# Substitutions in a nanobody designed against a PqqD family protein

The target is a PqqD family protein from the Bacteroidota/Chlorobiota group.

Target sequence: MRDSNFLEYYPKRVCEFEVNDELVTVLFKKEKLTFVEKTFFKSRASKPHKIDLDEIGSFVWHLCDGKNSVNSIVEKGREHFGEKIEPAEDRLELFLTEMNKNRLIQIFKKVDTKNVIEN

Starting nanobody, numbered sequentially along the chain: EVQLVESGGGLVQPGGSLRLSCAASGRTVSLYNTAWFRQAPGQEREFVAGIRASDGSTLYADSVRGRFTNSRDNSKNTLYLQMNSLRAEDTAVYYCAAFLPWFGGRIPNPDDYSYWGQGTLVTVSS

Here is the predicted structure of the unmutated complex.
């Protein structure tokens, strides 16, 4: 993934979630955990995965609506959190990339998704 | 993606000191919430000390507070754990871990999305 284009992408939530005291818990059941993960990280393998997000993660999650570009999320995050979110672009890239790998979000490229959706 | 390699473990007398290092590569370690965990034989992995990505603040388990100092050198992309006044019960394999930003609570949970080193053995023996 080229970093120069990342700011133009549109992330979108694809999992259910709960909100408690403004903090998001993402609800995802991992179908196939390795034997090592089950043994080392007790009990998580036998339950639906609840993935807690902190204050900044929760803020970003709400903006992952398919309508905000990554750049828009960075700008809004900087306005709300100031230095606490920095380095915002690097951390957001890491956060969104890992969430996409784990199927918590889907990332759309403006040109690809808008042209396809017209049909 | 981030790779972590611990070093500095060894045999030390009670009351002694040891400094562990965790060299990170592939990604800048300051992007992550980081922590040291340890695991003694027959025990679960135990949180020792952590550094929050957002403000660099440190957290310590009660069992090590005042004896261990957790730090990060961003110019070397390396974490350190200075261990003083070592006791026999500090004997364990020590692991450094990197946790994705903006996940989890204040104390890192091993069940969260994370990357781990191979561990380094610390033996405190009289």
């Amino acid at each position: 993934m080229r970093d120069s284009n990342f700011l133009e992408y549109y992330p979108k939530r694809v999992c259910e979630f709960e909100v408690n005291d403004e903090l998001v818990t993402v609800l995802f059941k991992k179908e196939k955990l390795t034997f090592v993960e089950k043994t080392f990280f007790k009990s998580r393998a036998s339950k639906p995965h609840k993935i807690d997000l902190d204050e900044i993660g929760s803020f970003v999650w709400h903006l992952c609506d398919g309508k905000n570009s990554v750049n828009s999320i960075v700008e809004k995050g900087r306005e709300h959190f100031g230095e606490k979110i920095e380095p915002a672009e690097d951390r957001l890239e890491l956060f969104l990339t890992e969430m996409n790998k784990n199927r918590l979000i889907q990332i759309f490229k403006k040109v690809d998704t808008k042209n396809v959706i017209e049909n | 993606e981030v790779q972590l390699v611990e070093s500095g473990g060894g045999l030390v007398q009670p009351g002694g000191s040891l400094r562990l290092s965790c060299a990170a590569s592939g990604r800048t370690v300051s992007l992550y919430n980081t922590a040291w965990f340890r695991q003694a034989p027959g025990q679960e992995r135990e949180f020792v000390a952590g550094i929050r990505a957002s403000d660099g603040s440190t957290l310590y388990a009660d069992s090590v507070r005042g004896r261990f100092t957790n730090s990060r050198d961003n110019s070397k992309n390396t974490l350190y754990l200075q261990m003083n006044s070592l006791r026999a019960e500090d004997t364990a394999v020590y692991y450094c871990a990197a946790f994705l930003p903006w996940f989890g609570g204040r104390i890192p949970n091993p069940d969260d999305y994370s990357y781990w080193g191979q561990g380094t053995l610390v033996t405190v023996s009289s």

All structures and outcomes described here are computed from a structural model, and remain plausible predictions that no measurement has verified.

## Leu31→Glu

In the starting binder, Leu31 of CDR1 lies against target residues Pro87, Asp90, Arg91 and Leu94, and its backbone hydrogen-bonds to Arg91. Replacing it with glutamate is expected to reduce affinity greatly. The new carboxylate sits near the target's Asp90, so charge repulsion probably compounds the loss of nonpolar packing.

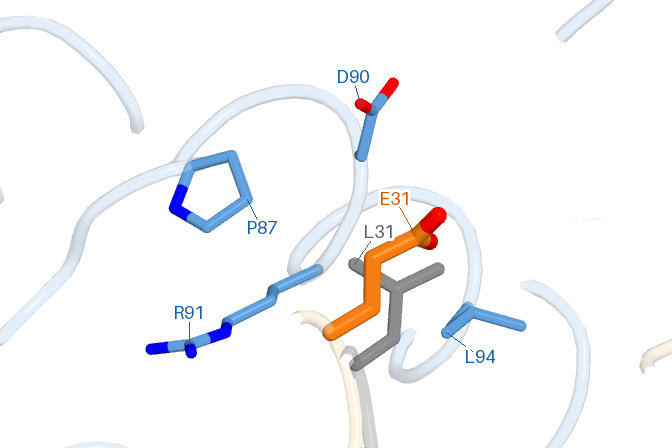
Leu31→Glu, with the old side chain in gray, the new one in orange, and target residues Pro87, Asp90, Arg91 and Leu94 in blue. Only one of the repeated predictions is pictured each time, with dashes for its possible hydrogen bonds; the text goes by what most predictions agree on, which may be fewer bonds.

## Tyr32→Gly and Tyr113→Phe

The binder's Tyr32, which rests on target Leu94, becomes glycine, while Tyr113, which touches target Ile51 and Asn102, becomes phenylalanine. The pair is predicted to be neutral, and the starting design remains the incumbent. Gly32 has no stable contact, whereas Phe113 also reaches target Glu98 and Leu104. Elsewhere, the binder's Arg27 gains a salt bridge to target Asp90 and Ala53 loses its hydrogen bond to target Arg91. Gains and losses may simply cancel.

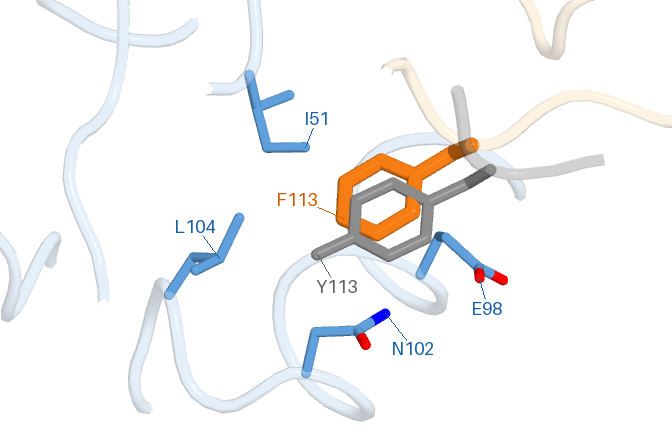
Tyr113→Phe beside target residues Ile51, Glu98, Asn102 and Leu104.

## Arg52→Thr and Phe103→Leu

Threonine replaces Arg52 of CDR2, which has no lasting target contact, and leucine replaces Phe103 of CDR3, which lies against target Ile51, Leu53, Phe95 and Met99. This variant is expected to be a much stronger binder and becomes the incumbent. Thr52 also stays clear of the target, and Leu103 only grazes the target segment from Ile51 to Asp54. These contacts do not explain the gain, and neither substitution can be credited alone.

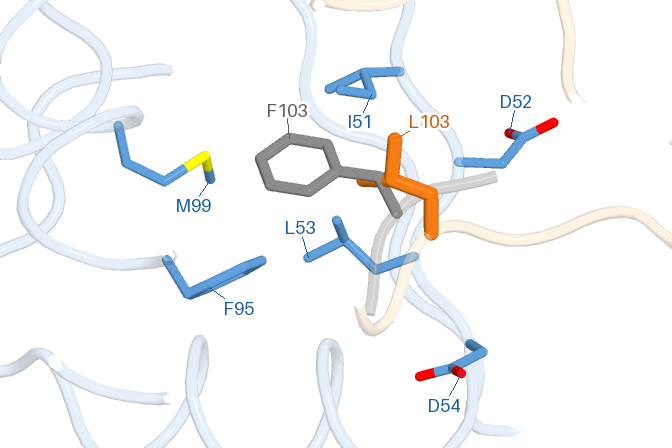
Phe103→Leu with target residues Ile51 to Asp54, Phe95 and Met99.

## Trp102→Glu

Trp102 of CDR3 nestles among target Ile56, Gly57, Val60, Ile85, Arg91, Leu92 and Phe95, and forms a main-chain hydrogen bond with target Asp54. Glutamate here is predicted to be strongly deleterious. It keeps that bond, touches Gly57 and Phe95 and forms a salt bridge with Arg91, but the pose shifts and the backbones of binder Ser30, Leu31 and Ala53 all release Arg91. An ion pair seems poor compensation for vacating a largely hydrophobic pocket.

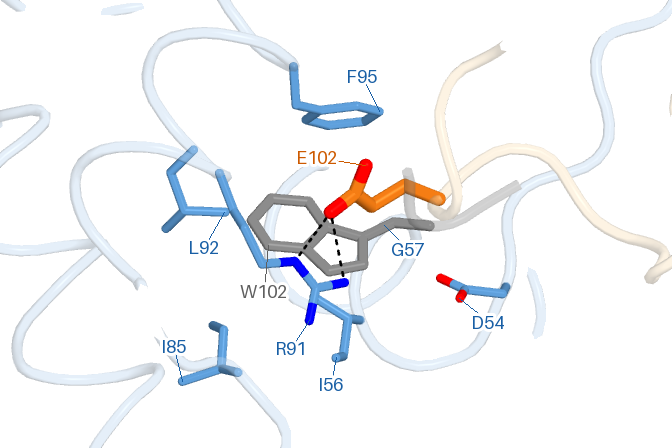
Trp102→Glu among target residues including Gly57, Arg91 and Phe95.

## Trp102→Ser

The same pocket-filling tryptophan is exchanged for serine. This variant comes out far behind the incumbent in the prediction. The binder cannot be placed reliably, so no new contacts can be described, although a small polar side chain is unlikely to replace the broad surface of an indole.

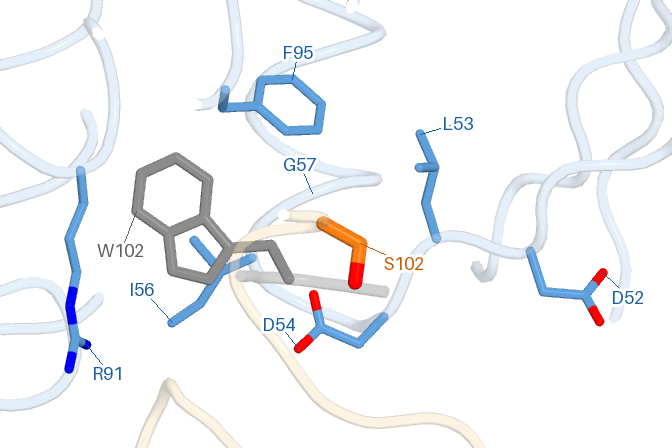
Trp102→Ser with target residues including Asp54, Ile56, Arg91 and Phe95.

## Trp102→Met

Methionine, flexible and nonpolar, next takes the place of Trp102 in the pocket. It is expected to reduce affinity sharply. Met102 retains the bond to target Asp54 and much of the packing, but misses target Val60 and Ile85, while binder Ser30 and Leu31 lose their hydrogen bonds to target Arg91. Hydrophobicity alone appears insufficient without the size and shape of the indole.

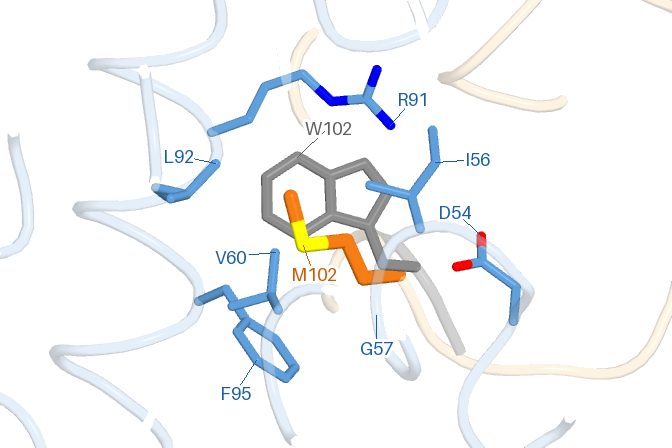
Trp102→Met with target residues including Ile56, Val60, Leu92 and Phe95.

## Arg27→Trp and Leu103→His

In the incumbent, Arg27 of CDR1 forms a salt bridge with target Glu93 and leans on Leu94, while Leu103 of CDR3 skims target Ile51 to Asp54. Changing them to tryptophan and histidine, respectively, is predicted to be highly deleterious. His103 keeps the same faint contacts, but Trp27 finds no stable partner. Binder Leu31 also loses its bond to target Arg91, and binder Leu100 leaves target Leu94. Loosening along this target helix may contribute, though the two effects are not separated here.

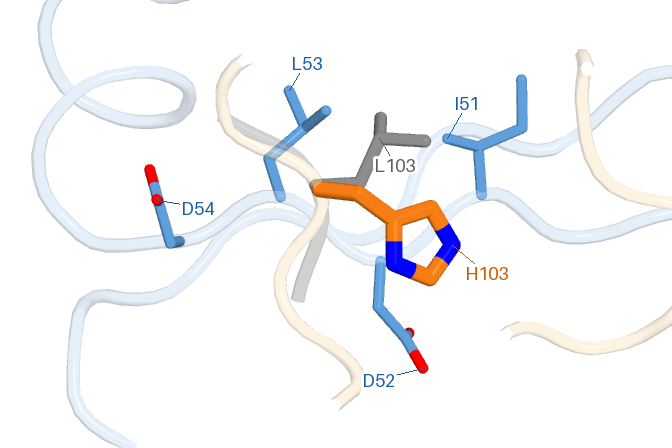
Leu103→His alongside target residues Ile51, Asp52, Leu53 and Asp54.

## Ser30→Val and Ser54→Gly

The binder's Ser30, whose backbone bonds to target Arg91, becomes valine, and its Ser54, which brushes target Lys84 and Arg91, becomes glycine. The result is expected to be a weaker binder. In a shifted pose, Val30 meets target Pro87 and Gly54 lightly touches target Glu86 and Arg91. That arginine loses its bonds from binder Ser30 and Ala53 and its packing with Pro101, which probably outweighs new contacts made by CDR3.

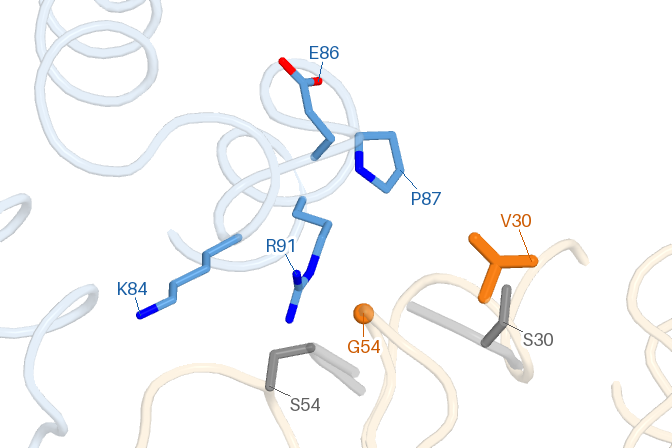
Ser30→Val and Ser54→Gly near target residues Lys84, Glu86, Pro87 and Arg91.

## Leu100→Phe and Gly104→Asn

Within CDR3, phenylalanine replaces Leu100, which contacts target Leu94 and Glu98, and asparagine replaces Gly104, which pairs with the backbone of target Asp52. The variant falls far behind in the prediction. Yet the old contacts survive, Phe100 adds target Phe95, and Asn104 lies along target Asp52 to Asp54. The contacts offer no explanation, although crowding or the loss of glycine's backbone freedom could be responsible.

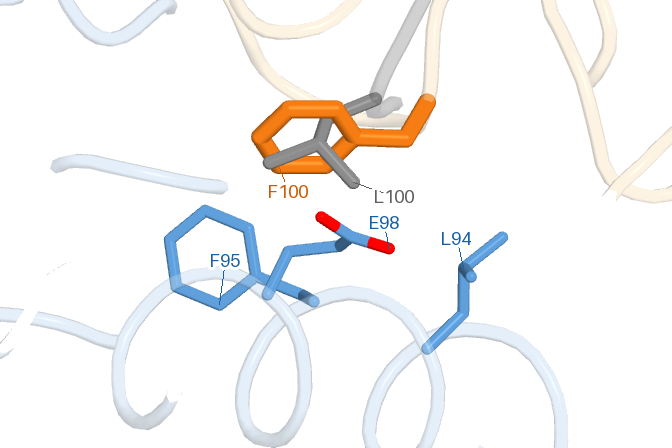
Leu100→Phe facing target residues Leu94, Phe95 and Glu98.

## Pro108→Val

Pro108 of CDR3, which makes no persistent contact with the target, is changed to valine. The substitution is expected to enhance affinity, and it joins Thr52 and Leu103 in the incumbent. Val108 has no stable contact either, but the pose shifts. Binder Leu31 gains packing on target Leu94, binder Arg27 gives up its salt bridge to target Glu93, and binder Tyr113 leaves target Ile51 and Asn102. The benefit is presumably indirect, perhaps because removing the proline ring lets the loop settle differently.

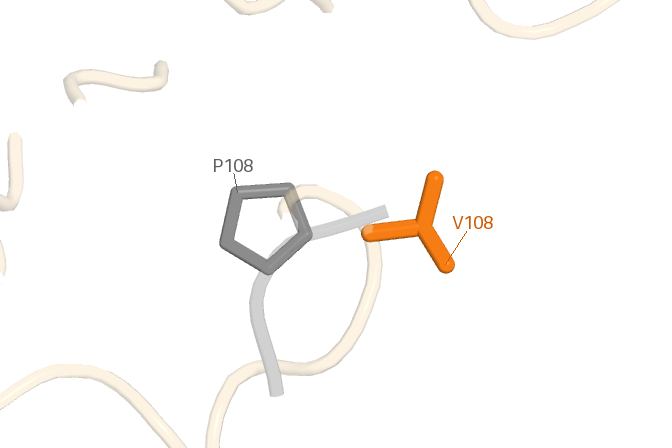
Pro108→Val, with the old binder superimposed on the new pose and no target residue near enough to be drawn.

## Tyr32→Val and Pro101→Glu

The binder's Tyr32 and Pro101 both rest on target Leu94, and the proline also touches target Arg91. Converting them to valine and glutamate, respectively, is expected to give a much weaker binder. Val32 scarcely reaches Leu94. Glu101 forms a salt bridge with Arg91, but binder Ser30 and Leu31 lose their backbone bonds to it. As with Trp102→Glu, a carboxylate may compete with CDR1 for this arginine, though the valine could share the blame.

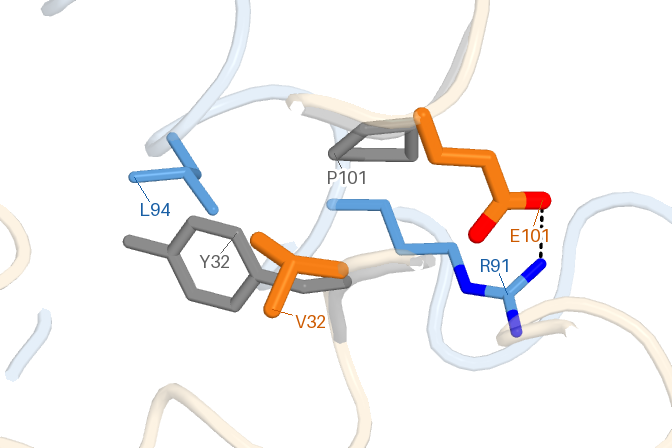
Tyr32→Val and Pro101→Glu with target residues Arg91 and Leu94.

## Trp102→Val

The binder's Trp102, still in the pocket lined by target Val60, Ile85 and Leu92, is replaced by valine. A large loss of affinity is predicted. Val102 keeps the backbone bond to target Asp54 but packs only against target Ile56, Gly57 and Phe95, and CDR1 again loses its bonds to target Arg91. The branched side chain is probably too short to fill the site.

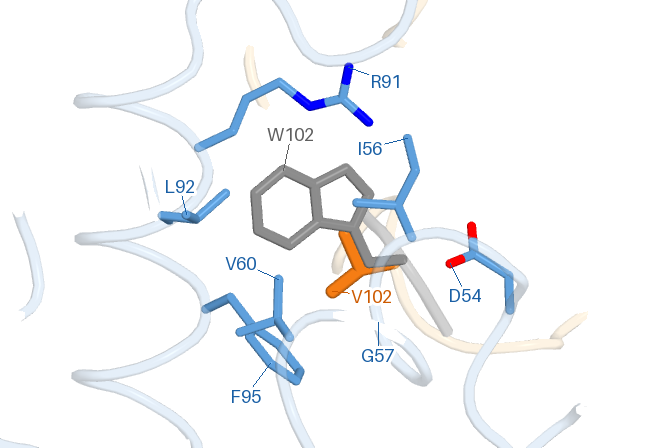
Trp102→Val with target residues including Ile56, Gly57, Val60 and Phe95.

## Leu103→His

The incumbent's Leu103 lightly touches target Ile51 to Asp54, Phe95 and Met99. Histidine, now introduced alone, is predicted to be deleterious. It packs more firmly against target Leu53 and Phe95, but a polar ring may suit these nonpolar neighbours less well than leucine. It could therefore account for part of the earlier loss alongside Arg27→Trp.

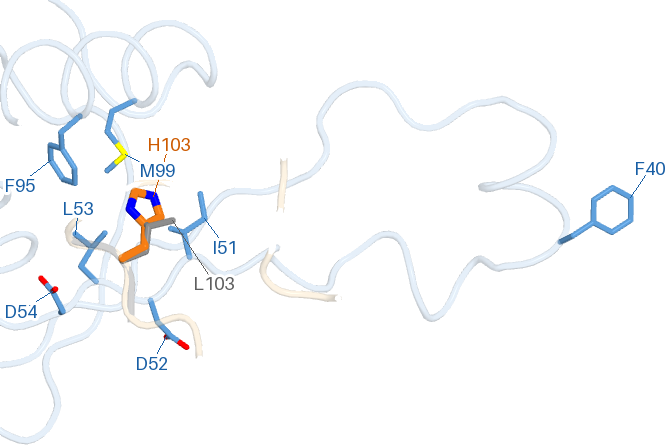
Leu103→His among target residues including Ile51, Leu53, Phe95 and Met99.

## Tyr32→Ser and Asp112→Asn

Serine replaces the binder's Tyr32, which lies on target Leu94, and asparagine replaces Asp112 of CDR3, which has no stable target contact. The pair comes out far behind in the prediction. Ser32 hardly touches Leu94, Asn112 remains unengaged, and binder Arg27 trades Leu94 for a salt bridge with target Asp90. Thinner packing on Leu94 may matter, but the earlier variant containing Gly32 is predicted to be neutral, so losing the ring is not a sufficient explanation.

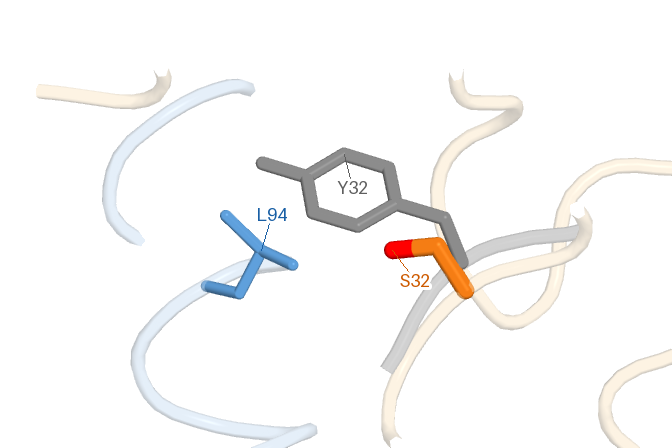
Tyr32→Ser next to target residue Leu94.

## Asp111→Ser and Tyr113→His

Neither Asp111 nor Tyr113 of CDR3 consistently touches the target in the incumbent. Their replacement by serine and histidine, respectively, is predicted to be neutral and is not carried forward. The new residues also lack stable contacts, which probably explains the tolerance.

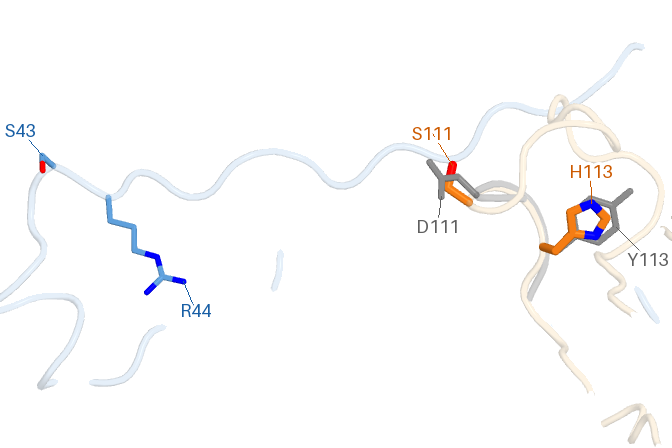
Asp111→Ser and Tyr113→His with target residues Ser43 and Arg44.

## Trp102→Gly

Glycine at binder position 102 removes the whole side chain that occupies the target's hydrophobic pocket. This is expected to reduce affinity severely. Only backbone hydrogen bonding to target Asp54 remains at this position, and binder Ser30 and Leu31 lose their bonds to target Arg91. The recurring pattern suggests that the indole both fills the pocket and holds Arg91 where CDR1 can reach it.

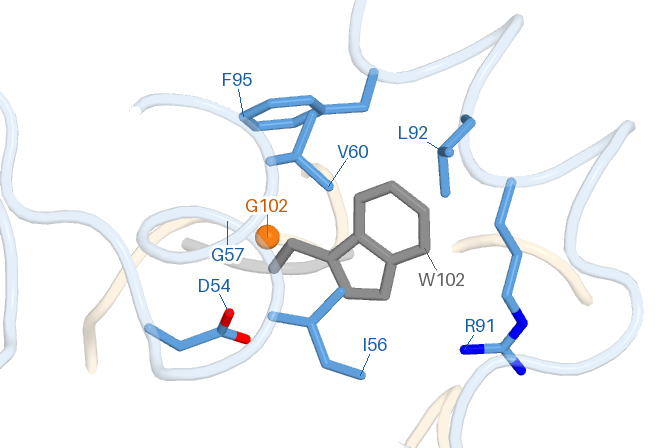
Trp102→Gly with target residues including Asp54, Val60, Arg91 and Phe95.

## Leu31→Arg

The binder's Leu31, packed against target Asp90, Arg91 and Leu94 and bonded through its backbone to Arg91, becomes arginine. The variant is expected to be a far weaker binder. Arg31 keeps Leu94, bonds to the backbone of Asp90 and forms a salt bridge with target Glu93, but it loses Arg91, as do binder Ser30 and Pro101. Since both charges fare poorly here, compact nonpolar packing probably matters more than charge pairing.

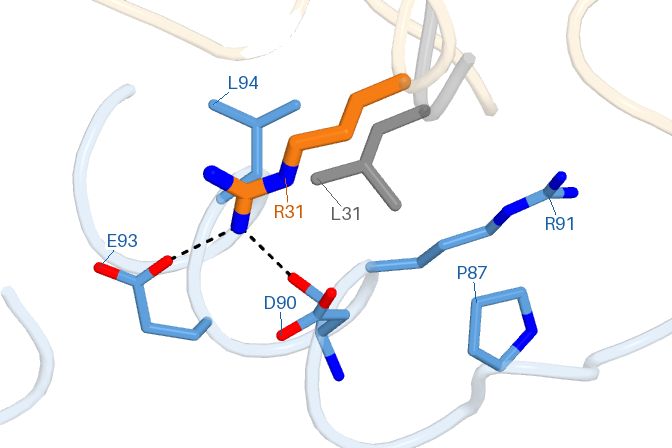
Leu31→Arg with target residues Pro87, Asp90, Arg91, Glu93 and Leu94.

## Arg52→Thr, Phe103→Leu and Pro108→Val together

The best design overall carries these three substitutions. It is expected to be a much stronger binder than the starting nanobody, and its interface is modelled with confidence.

Final sequence: EVQLVESGGGLVQPGGSLRLSCAASGRTVSLYNTAWFRQAPGQEREFVAGITASDGSTLYADSVRGRFTNSRDNSKNTLYLQMNSLRAEDTAVYYCAAFLPWLGGRIVNPDDYSYWGQGTLVTVSS

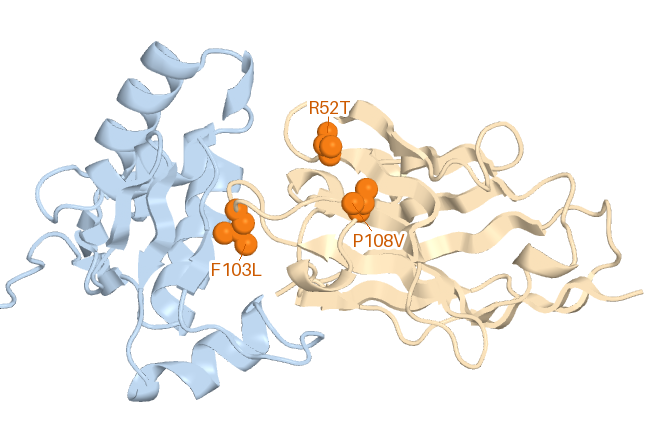
The final complex, with the target in pale blue, the binder in pale orange and the substituted side chains Thr52, Leu103 and Val108 as orange spheres.

The predictions favor a binder anchored by tryptophan at position 102, which fills the pocket around target Val60, Ile85, Leu92 and Phe95. The backbones of binder Trp102 and Gly104 pair with target Asp54 and Asp52, while those of Ser30, Leu31 and Ala53 hold target Arg91. Binder Arg27, Leu31, Tyr32, Leu100 and Pro101 cover target Leu94, and binder Tyr115 hydrogen-bonds to target Glu98.

Within the binder, they favor leucine over a charged residue at 31, leucine at 103 together with threonine at 52, and valine over proline at 108, while 111 and 113 tolerate the changes tried. They disfavor smaller residues at 102, histidine at 103, and added bulk at 100 and 104 together. They also favor preserving the backbone hydrogen bonds from CDR1 to target Arg91 over any new salt bridge gained at their expense.